# Designing a minibinder against a fruit fly fibrinogen domain

A histidine sits in a surface loop of our target, between a glycine and an isoleucine, with helices and strands making up the rest of the site. The target is a fibrinogen C-terminal domain-containing protein from Drosophila gunungcola, possibly just one domain of it, and the binder is a helical miniprotein of 64 residues.

Target sequence: MTIQKRFDGSLSFDRKWEDYKIGFGHIQSEFFIGLEAINRITERHQHELLISITDINGQSAHALYENFQIGRENEGYALKSLGKYSGLAGDFLSHQLHKKFTTLDKNNDANYNLNCARDGNGGYWYNGCMDKNLNAKYYASGFPWGQTMLRSIIMMIRPK

Starting binder: MRDWSEYDKELLELLEDIKDRVHSSKDPEYKKKLLEMRKALVDNYDSDEFEELAAKYSEFIKER

Structure prediction before any mutation:
């Protein structure tokens, strides 16, 4: 099941809590399925998470997490589990483990009253504001991932 | 069980339709029913009950 697609920057990921909860975009274009749906699916039984990326040079890779689960809304949709990481794309999420989801209008980062989702950075499981972010602002050439620029990302979940 | 790609497409289309109706409606009771049906669809996307729940949703939105 595809839960997110980014490939051209046509859809803003600088969204409020309600949009991240319910979902936004269009399934035939860029979209995010919604945190509530991801919670319901991953809470019911174990799912794998596949992250497929293409960089701005057209090179593709993937990352696999064997036990992906997020918490309920009253837990801030926290990233509860990832399981074993594998693949060649790099570890996208282990630094976010156990972090709550934060949006521009709902700060679940209780440390120091800093909202990392400000200034168009998007909603995410922030672990400080300088960490890499899969929902970062999309520029003309792609979106930043450390020193790399990514053109596309597809996130999929599958029952184990 | 049905083909995973077929279930993925149908579930995603239903979730998109529900999302659009929730965002466009100002009726709290209609929105509540939509979200209840969304929960049932998501909770059953890989079960034999999915097609029945999808049909119930389709009939529900025709009445509005």
């Amino acid at each position: 099941m595809t839960i997110q697609k980014r490939f051209d920057g046509s859809l803003s990921f600088d969204r409020k809590w309600e949009d991240y909860k319910i979902g936004f975009g269009h399934i035939q274009s860029e979209f995010f399925i919604g945190l509530e749906a991801i919670n319901r699916i991953t809470e019911r039984h174990q799912h794998e998470l596949l992250i497929s990326i293409t960089d701005i040079n057209g090179q593709s890779a993937h990352a696999l997490y064997e036990n992906f689960q997020i918490g309920r809304e009253n837990e801030g949709y926290a990233l509860k589990s990832l399981g074993k990481y594998s693949g060649l794309a790099g570890d996208f999420l282990s630094h976010q483990l156990h972090k709550k989801f934060t949006t521009l209008d709902k700060n679940n980062d209780a440390n120091y009253n800093l909202n990392c989702a400000r200034d168009g950075n998007g909603g995410y499981w922030y672990n400080g504001c300088m960490d890499k972010n899969l929902n970062a602002k999309y520029y003309a050439s792609g979106f930043p991932w450390g020193q790399t620029m990514l053109r596309s990302i597809i996130m999929m979940i599958r029952p184990k | 069980m049905r083909d995973w790609s077929e279930y993925d497409k149908e579930l995603l289309e239903l979730l998109e339709d529900i999302k659009d109706r929730v965002h466009s409606s100002k009726d709290p009771e209609y929105k509540k029913k939509l979200l209840e049906m969304r929960k049932a669809l998501v909770d059953n996307y890989d079960s034999d009950e999915f097609e029945e729940l999808a049909a119930k949703y389709s009939e529900f939105i025709k009445e509005r």

Every structure and effect below comes from a structural model, so these are plausible predictions that no experiment has checked. Each mutant is compared with the parent, the best design up to that point. Changes are always made in the binder.

1. What happens with L to W at position 15 and E to R at position 16? Prediction: binding is severely impaired. In the parent, these first-helix residues meet the target's loop: L15 rests against I33, while E16 hydrogen bonds to H26 and the backbone of I27. The mutant cannot be placed reliably on the target. Extra bulk and a reversed charge are both plausible causes.

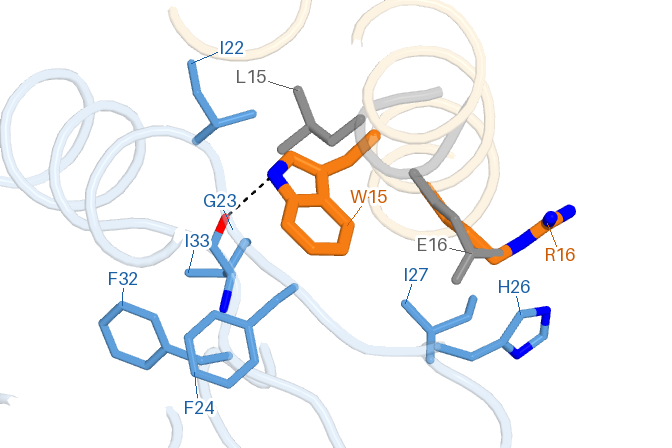
L to W at 15 and E to R at 16 near target H26, I27 and I33, with old side chains gray, new ones orange and target residues blue. Only one of the repeated predictions is pictured each time, with dashes for its possible hydrogen bonds; the discussion ignores those that don't recur across predictions.

2. How does the binder take L to Y at position 15 with H to Y at position 23? Prediction: it binds worse. Y15 keeps the contact with target I33, reaches A37 and hydrogen bonds to the backbone of I22 and I33. Y23 engages target D19, but binder E16 loses its bond to H26 and E13 leaves I27. The new contacts may come at the expense of the fit along the loop.

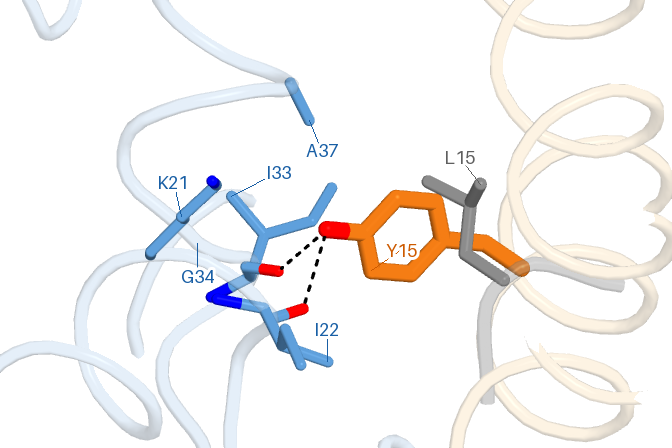
L to Y at 15, with target I22, I33 and A37.

3. What about L to F at position 15 and E to T at position 16? Prediction: the pair is highly damaging. No dependable binding arrangement emerges. Phenylalanine may crowd the spot beside target I33, and threonine may be too short to replace glutamate's hydrogen bonds.

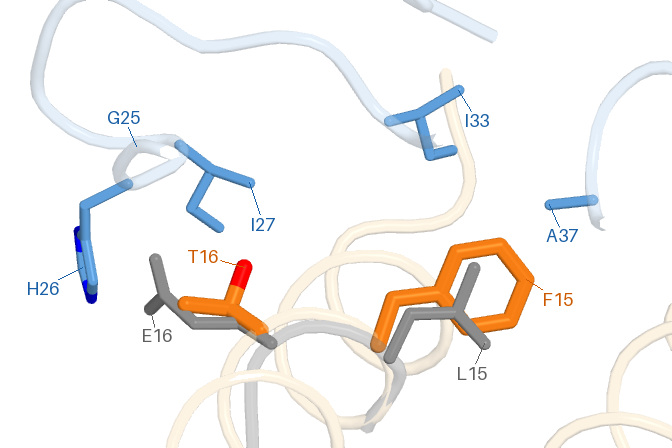
L to F at 15 and E to T at 16, with target H26, I27 and I33.

4. What follows from L to Q at position 15 and L to F at position 35? Prediction: binding weakens greatly. The model again cannot settle on a placement. Glutamine is a polar substitute for the leucine against target I33, while the second-helix L35, which only grazed I22, becomes bulkier. Either could be responsible.

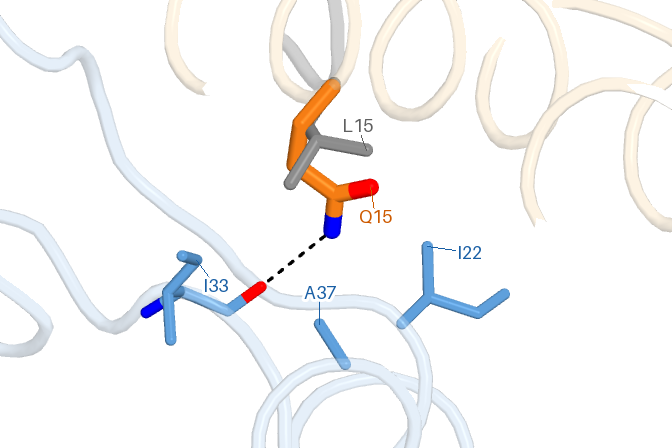
L to Q at 15, with target I22, I33 and A37.

5. What is the effect of K to Q at position 9 and K to A at position 39? Prediction: binding improves. K39, in the second helix, held a positive charge close to target R40, and alanine keeps the contact without that charge. Q9 only brushes target I27. Relief of repulsion is the likelier explanation, though neither change is tested alone. This mutant becomes the parent.

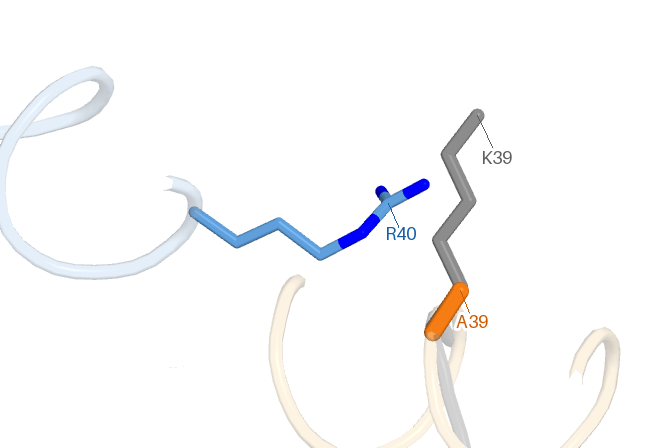
K to A at 39, with target R40.

6. How do L to F at position 12 and E to N at position 16 fare? Prediction: the mutant binds far worse. F12 retains target I27 and I33 and adds F31. The shorter N16, however, loses the hydrogen bond to the I27 backbone and scarcely reaches H26, and binder E13 also loses I27. Extra hydrophobic contact apparently cannot compensate.

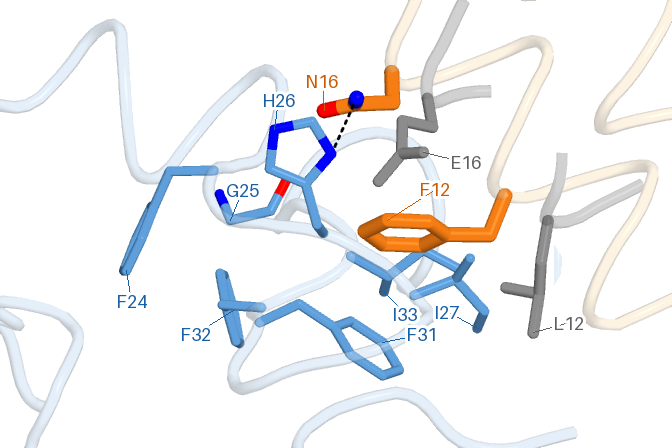
L to F at 12 and E to N at 16, with target H26, I27, F31 and I33.

7. What comes of M to H at position 1 and R to H at position 38? Prediction: the pair is advantageous. Binder position 1 has no lasting target contact either way. H38 stays against target I22 but gives up arginine's hydrogen bonds to the backbone of I22 and I33, while binder K19 and L35 gain contact with I22. A smaller side chain may let its neighbors settle, although other contacts are lost and the cause is uncertain. Both changes pass into the new parent.

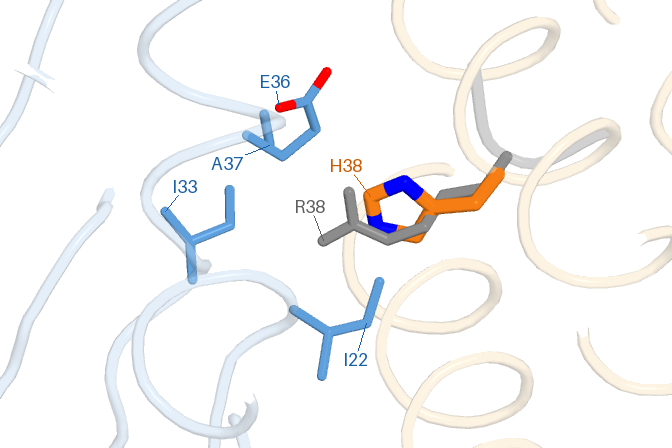
R to H at 38, with target I22, I33, E36 and A37.

8. What if we combine E to Y at position 16 with A to E at position 39? Prediction: binding is strongly impaired. E39 forms a salt bridge with target R40, as its charge would suggest. But Y16 lies against G25 and H26 without bonding to the I27 backbone, and binder K19 loses its hold on F24 and G25. Losses along the loop seem to outweigh the salt bridge.

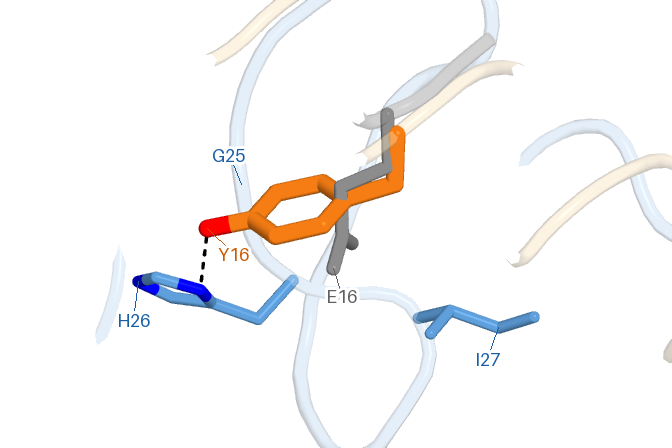
E to Y at 16, with target G25, H26 and I27.

9. Do E to K at position 6 and L to F at position 11 make a difference? Prediction: they are tolerated, with little change. Position 6 stays clear of the target. F11, in the first helix, keeps leucine's contact with target M1 and extends to I41, so there appears to be room for a ring but no reward. The parent stays.

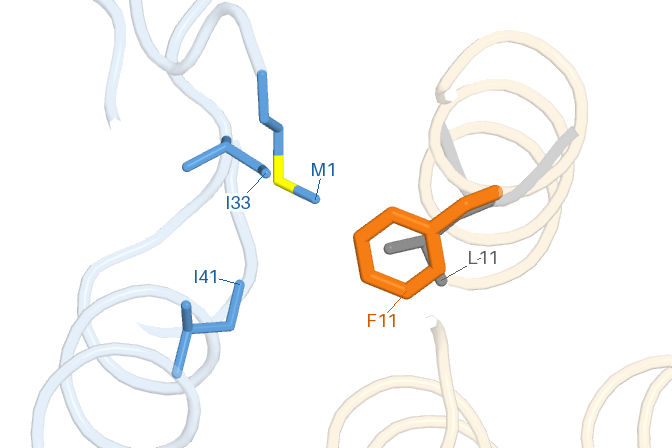
L to F at 11, with target M1, I33 and I41.

10. What do E to R at position 16 and D to S at position 20 do? Prediction: they weaken binding sharply. R16 still touches target H26 but loses I27 and its backbone hydrogen bond. Arginine's side chain donates hydrogen bonds, so it is a poor stand-in for an acceptor like glutamate. D20 only skimmed H26, making position 16 the likelier cause.

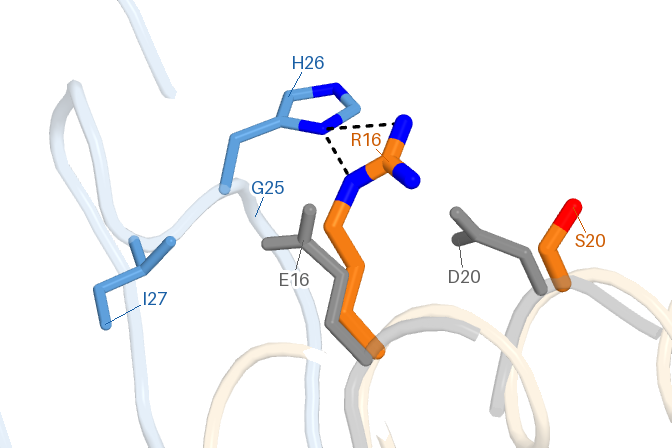
E to R at 16 and D to S at 20, with target G25, H26 and I27.

11. How does the design respond to Q to Y at position 9 and V to L at position 22? Prediction: it binds worse. Both larger first-helix residues find partners, Y9 in target I27 and L22 in target I22. Binder E16 gains a hydrogen bond to H26 but no longer nestles against I27. These contacts do not clearly explain the decline.

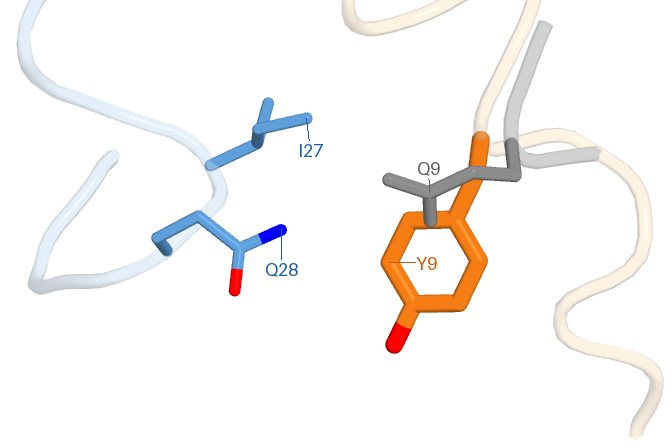
Q to Y at 9, with target I27 and Q28.

12. What happens with W to I at position 4 and Y to N at position 7? Prediction: binding is essentially unchanged. W4, in the binder's opening loop, lies across target L50, M156, I157 and R158, and isoleucine keeps none of this. Position 7 stays off the target throughout. The tryptophan seems to contribute less than its broad footprint suggests. Neither change is kept.

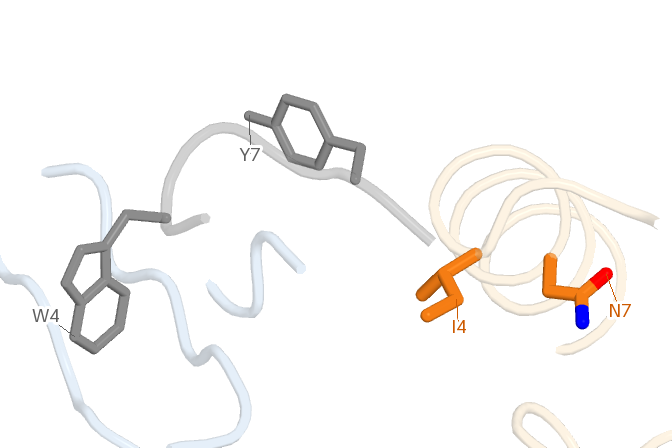
W to I at 4 and Y to N at 7, with the old binder laid onto the new pose and no target residue close enough to draw.

13. And W to P at position 4 with H to K at position 23? Prediction: the pair is neutral. The tryptophan's contacts again disappear. K23 keeps histidine's bond to the target G23 backbone and forms a salt bridge with D19, but it also approaches the positive target R15, which may cancel the gain. The parent is retained.

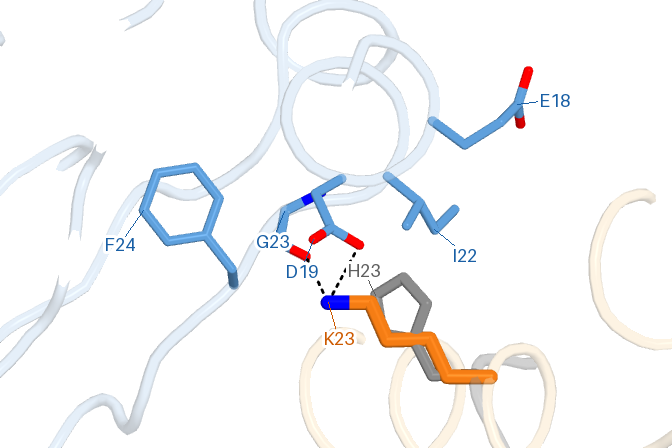
H to K at 23, with target D19, I22 and G23.

14. What results from R to H at position 2 and E to Q at position 13? Prediction: binding stays about the same. Position 2 loses only a glancing touch on target P159. Q13 leans on I27 as glutamate did, suggesting that this contact needs no charge. The changes are not carried forward.

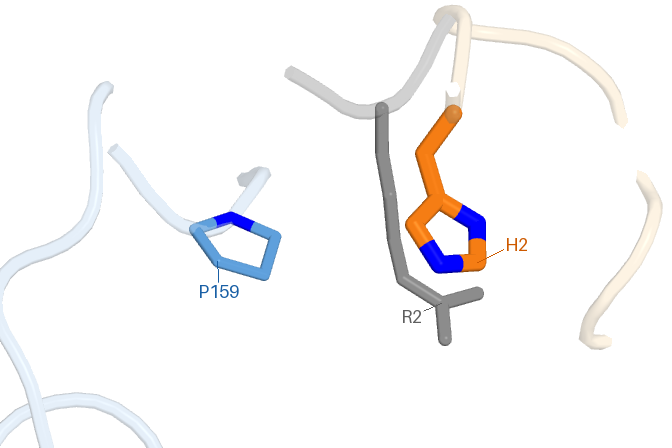
R to H at 2, with target P159.

15. What about E to D at position 6 and K to A at position 19? Prediction: they strengthen binding. Position 6 remains away from the target. A19, in the first helix, keeps target I22 but gives up G23, F24 and a hydrogen bond to the G25 backbone. Meanwhile binder V22 comes against E18 and I22, and E16 bonds to H26 while easing off the side of I27. Removing the long lysine may let the helix seat better. This mutant is the new parent.

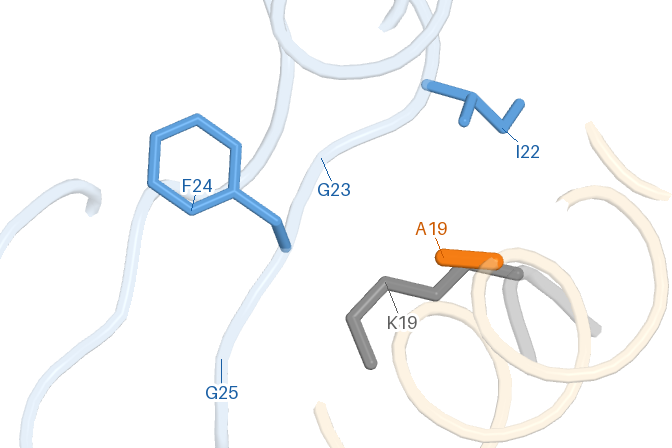
K to A at 19, with target I22, G23, F24 and G25.

16. How do L to F at position 11 and Y to H at position 45 perform? Prediction: they are tolerated, without benefit. Both still touch target M1, and H45, in a binder loop, also reaches I41, while binder A39 loses R40. The area around target M1 seems to accept different side chains. The parent stands.

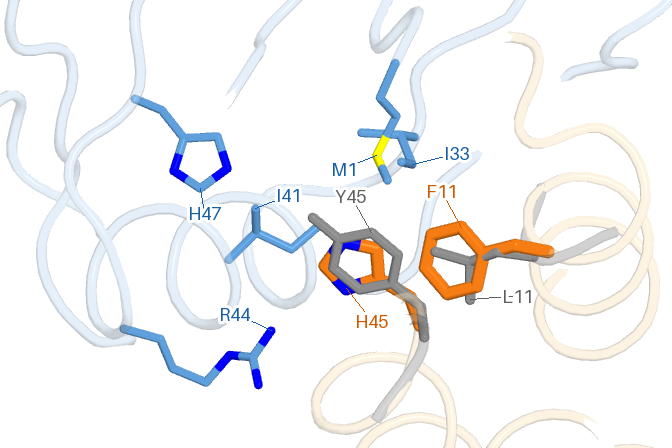
L to F at 11 and Y to H at 45, with target M1, I41 and H47.

17. What is the effect of K to R at position 31 and L to T at position 35? Prediction: binding hardly shifts. R31 preserves the second helix's salt bridge with target E18, as suits a swap of positive residues. T35 lets go of target I22, suggesting that this contact is dispensable. Neither change is adopted.

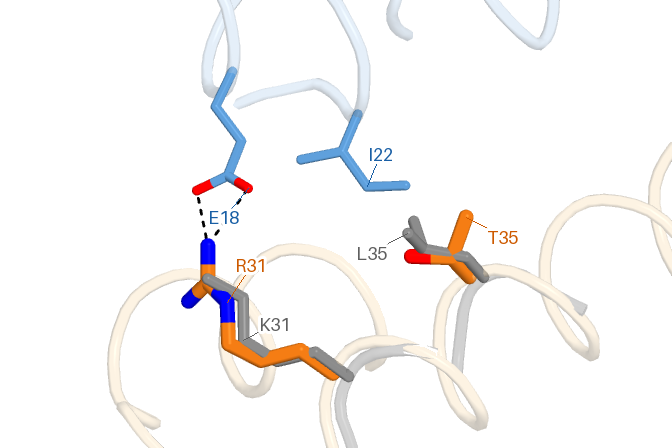
K to R at 31 and L to T at 35, with target E18 and I22.

18. What follows from Y to Q at position 7 and E to K at position 16? Prediction: binding is impaired. Position 7 has no steady contact before or after. K16 stays beside target H26 but loses glutamate's hydrogen bonds to H26 and the I27 backbone, the probable cause, and binder V22 slips away from E18 and I22. The parent is kept.

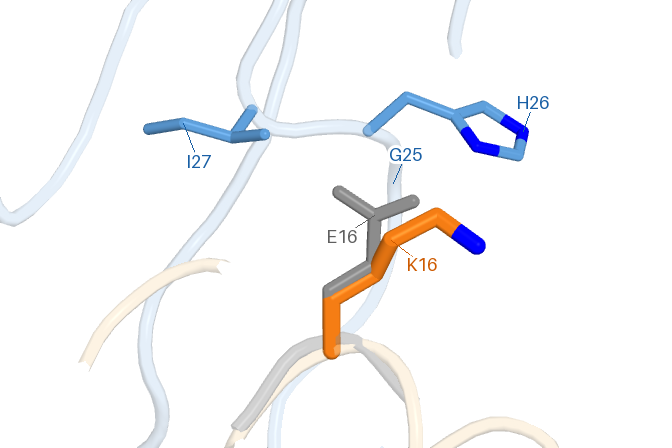
E to K at 16, with target G25, H26 and I27.

The best design overall is mutant 15, which is predicted to bind far better than the start, with a confidently modelled interface. It carries M to H at position 1, E to D at 6, K to Q at 9, K to A at 19, R to H at 38 and K to A at 39.

Final binder: HRDWSDYDQELLELLEDIADRVHSSKDPEYKKKLLEMHAALVDNYDSDEFEELAAKYSEFIKER

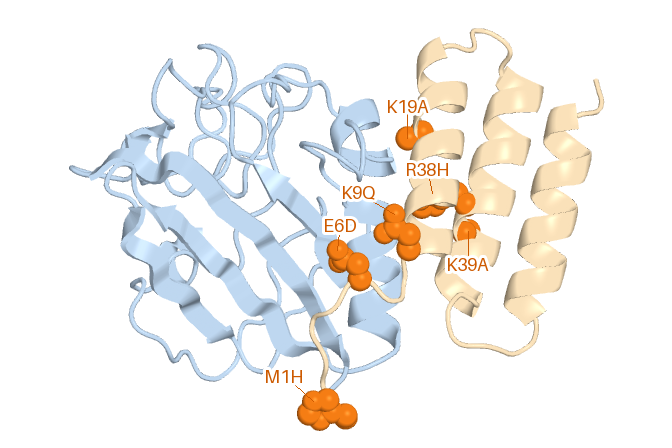
The final complex, with the target pale blue, the binder pale orange and side chains that differ from the start as orange spheres.

What does this target want from a binder? The predictions most consistently favor glutamate at binder position 16, hydrogen bonding to target H26 and the I27 backbone, and leucine at 15 against I33. Every mutant that replaces either is predicted to bind worse, so avoid aromatic or polar replacements at 15 and shorter, aromatic or positive ones at 16. Because changes come in pairs, individual credit remains an inference.

The predictions also favor trimming long positive side chains: alanine at 19 and histidine at 38 beside target I22, and alanine at 39 beside R40. The final model adds hydrophobic support from binder L12 on target I27 and I33 and from V42 on A37 and I41. Its salt bridges join binder K31 to target E18, D43 to R40 and D46 to R44, though none is tested by removal. Binder positions 4, 11, 13, 35 and 45 look more forgiving, and added bulk brings no predicted gain where it is tried. Above all, the predictions favor preserving the fit along the target's H26 loop over collecting new contacts elsewhere.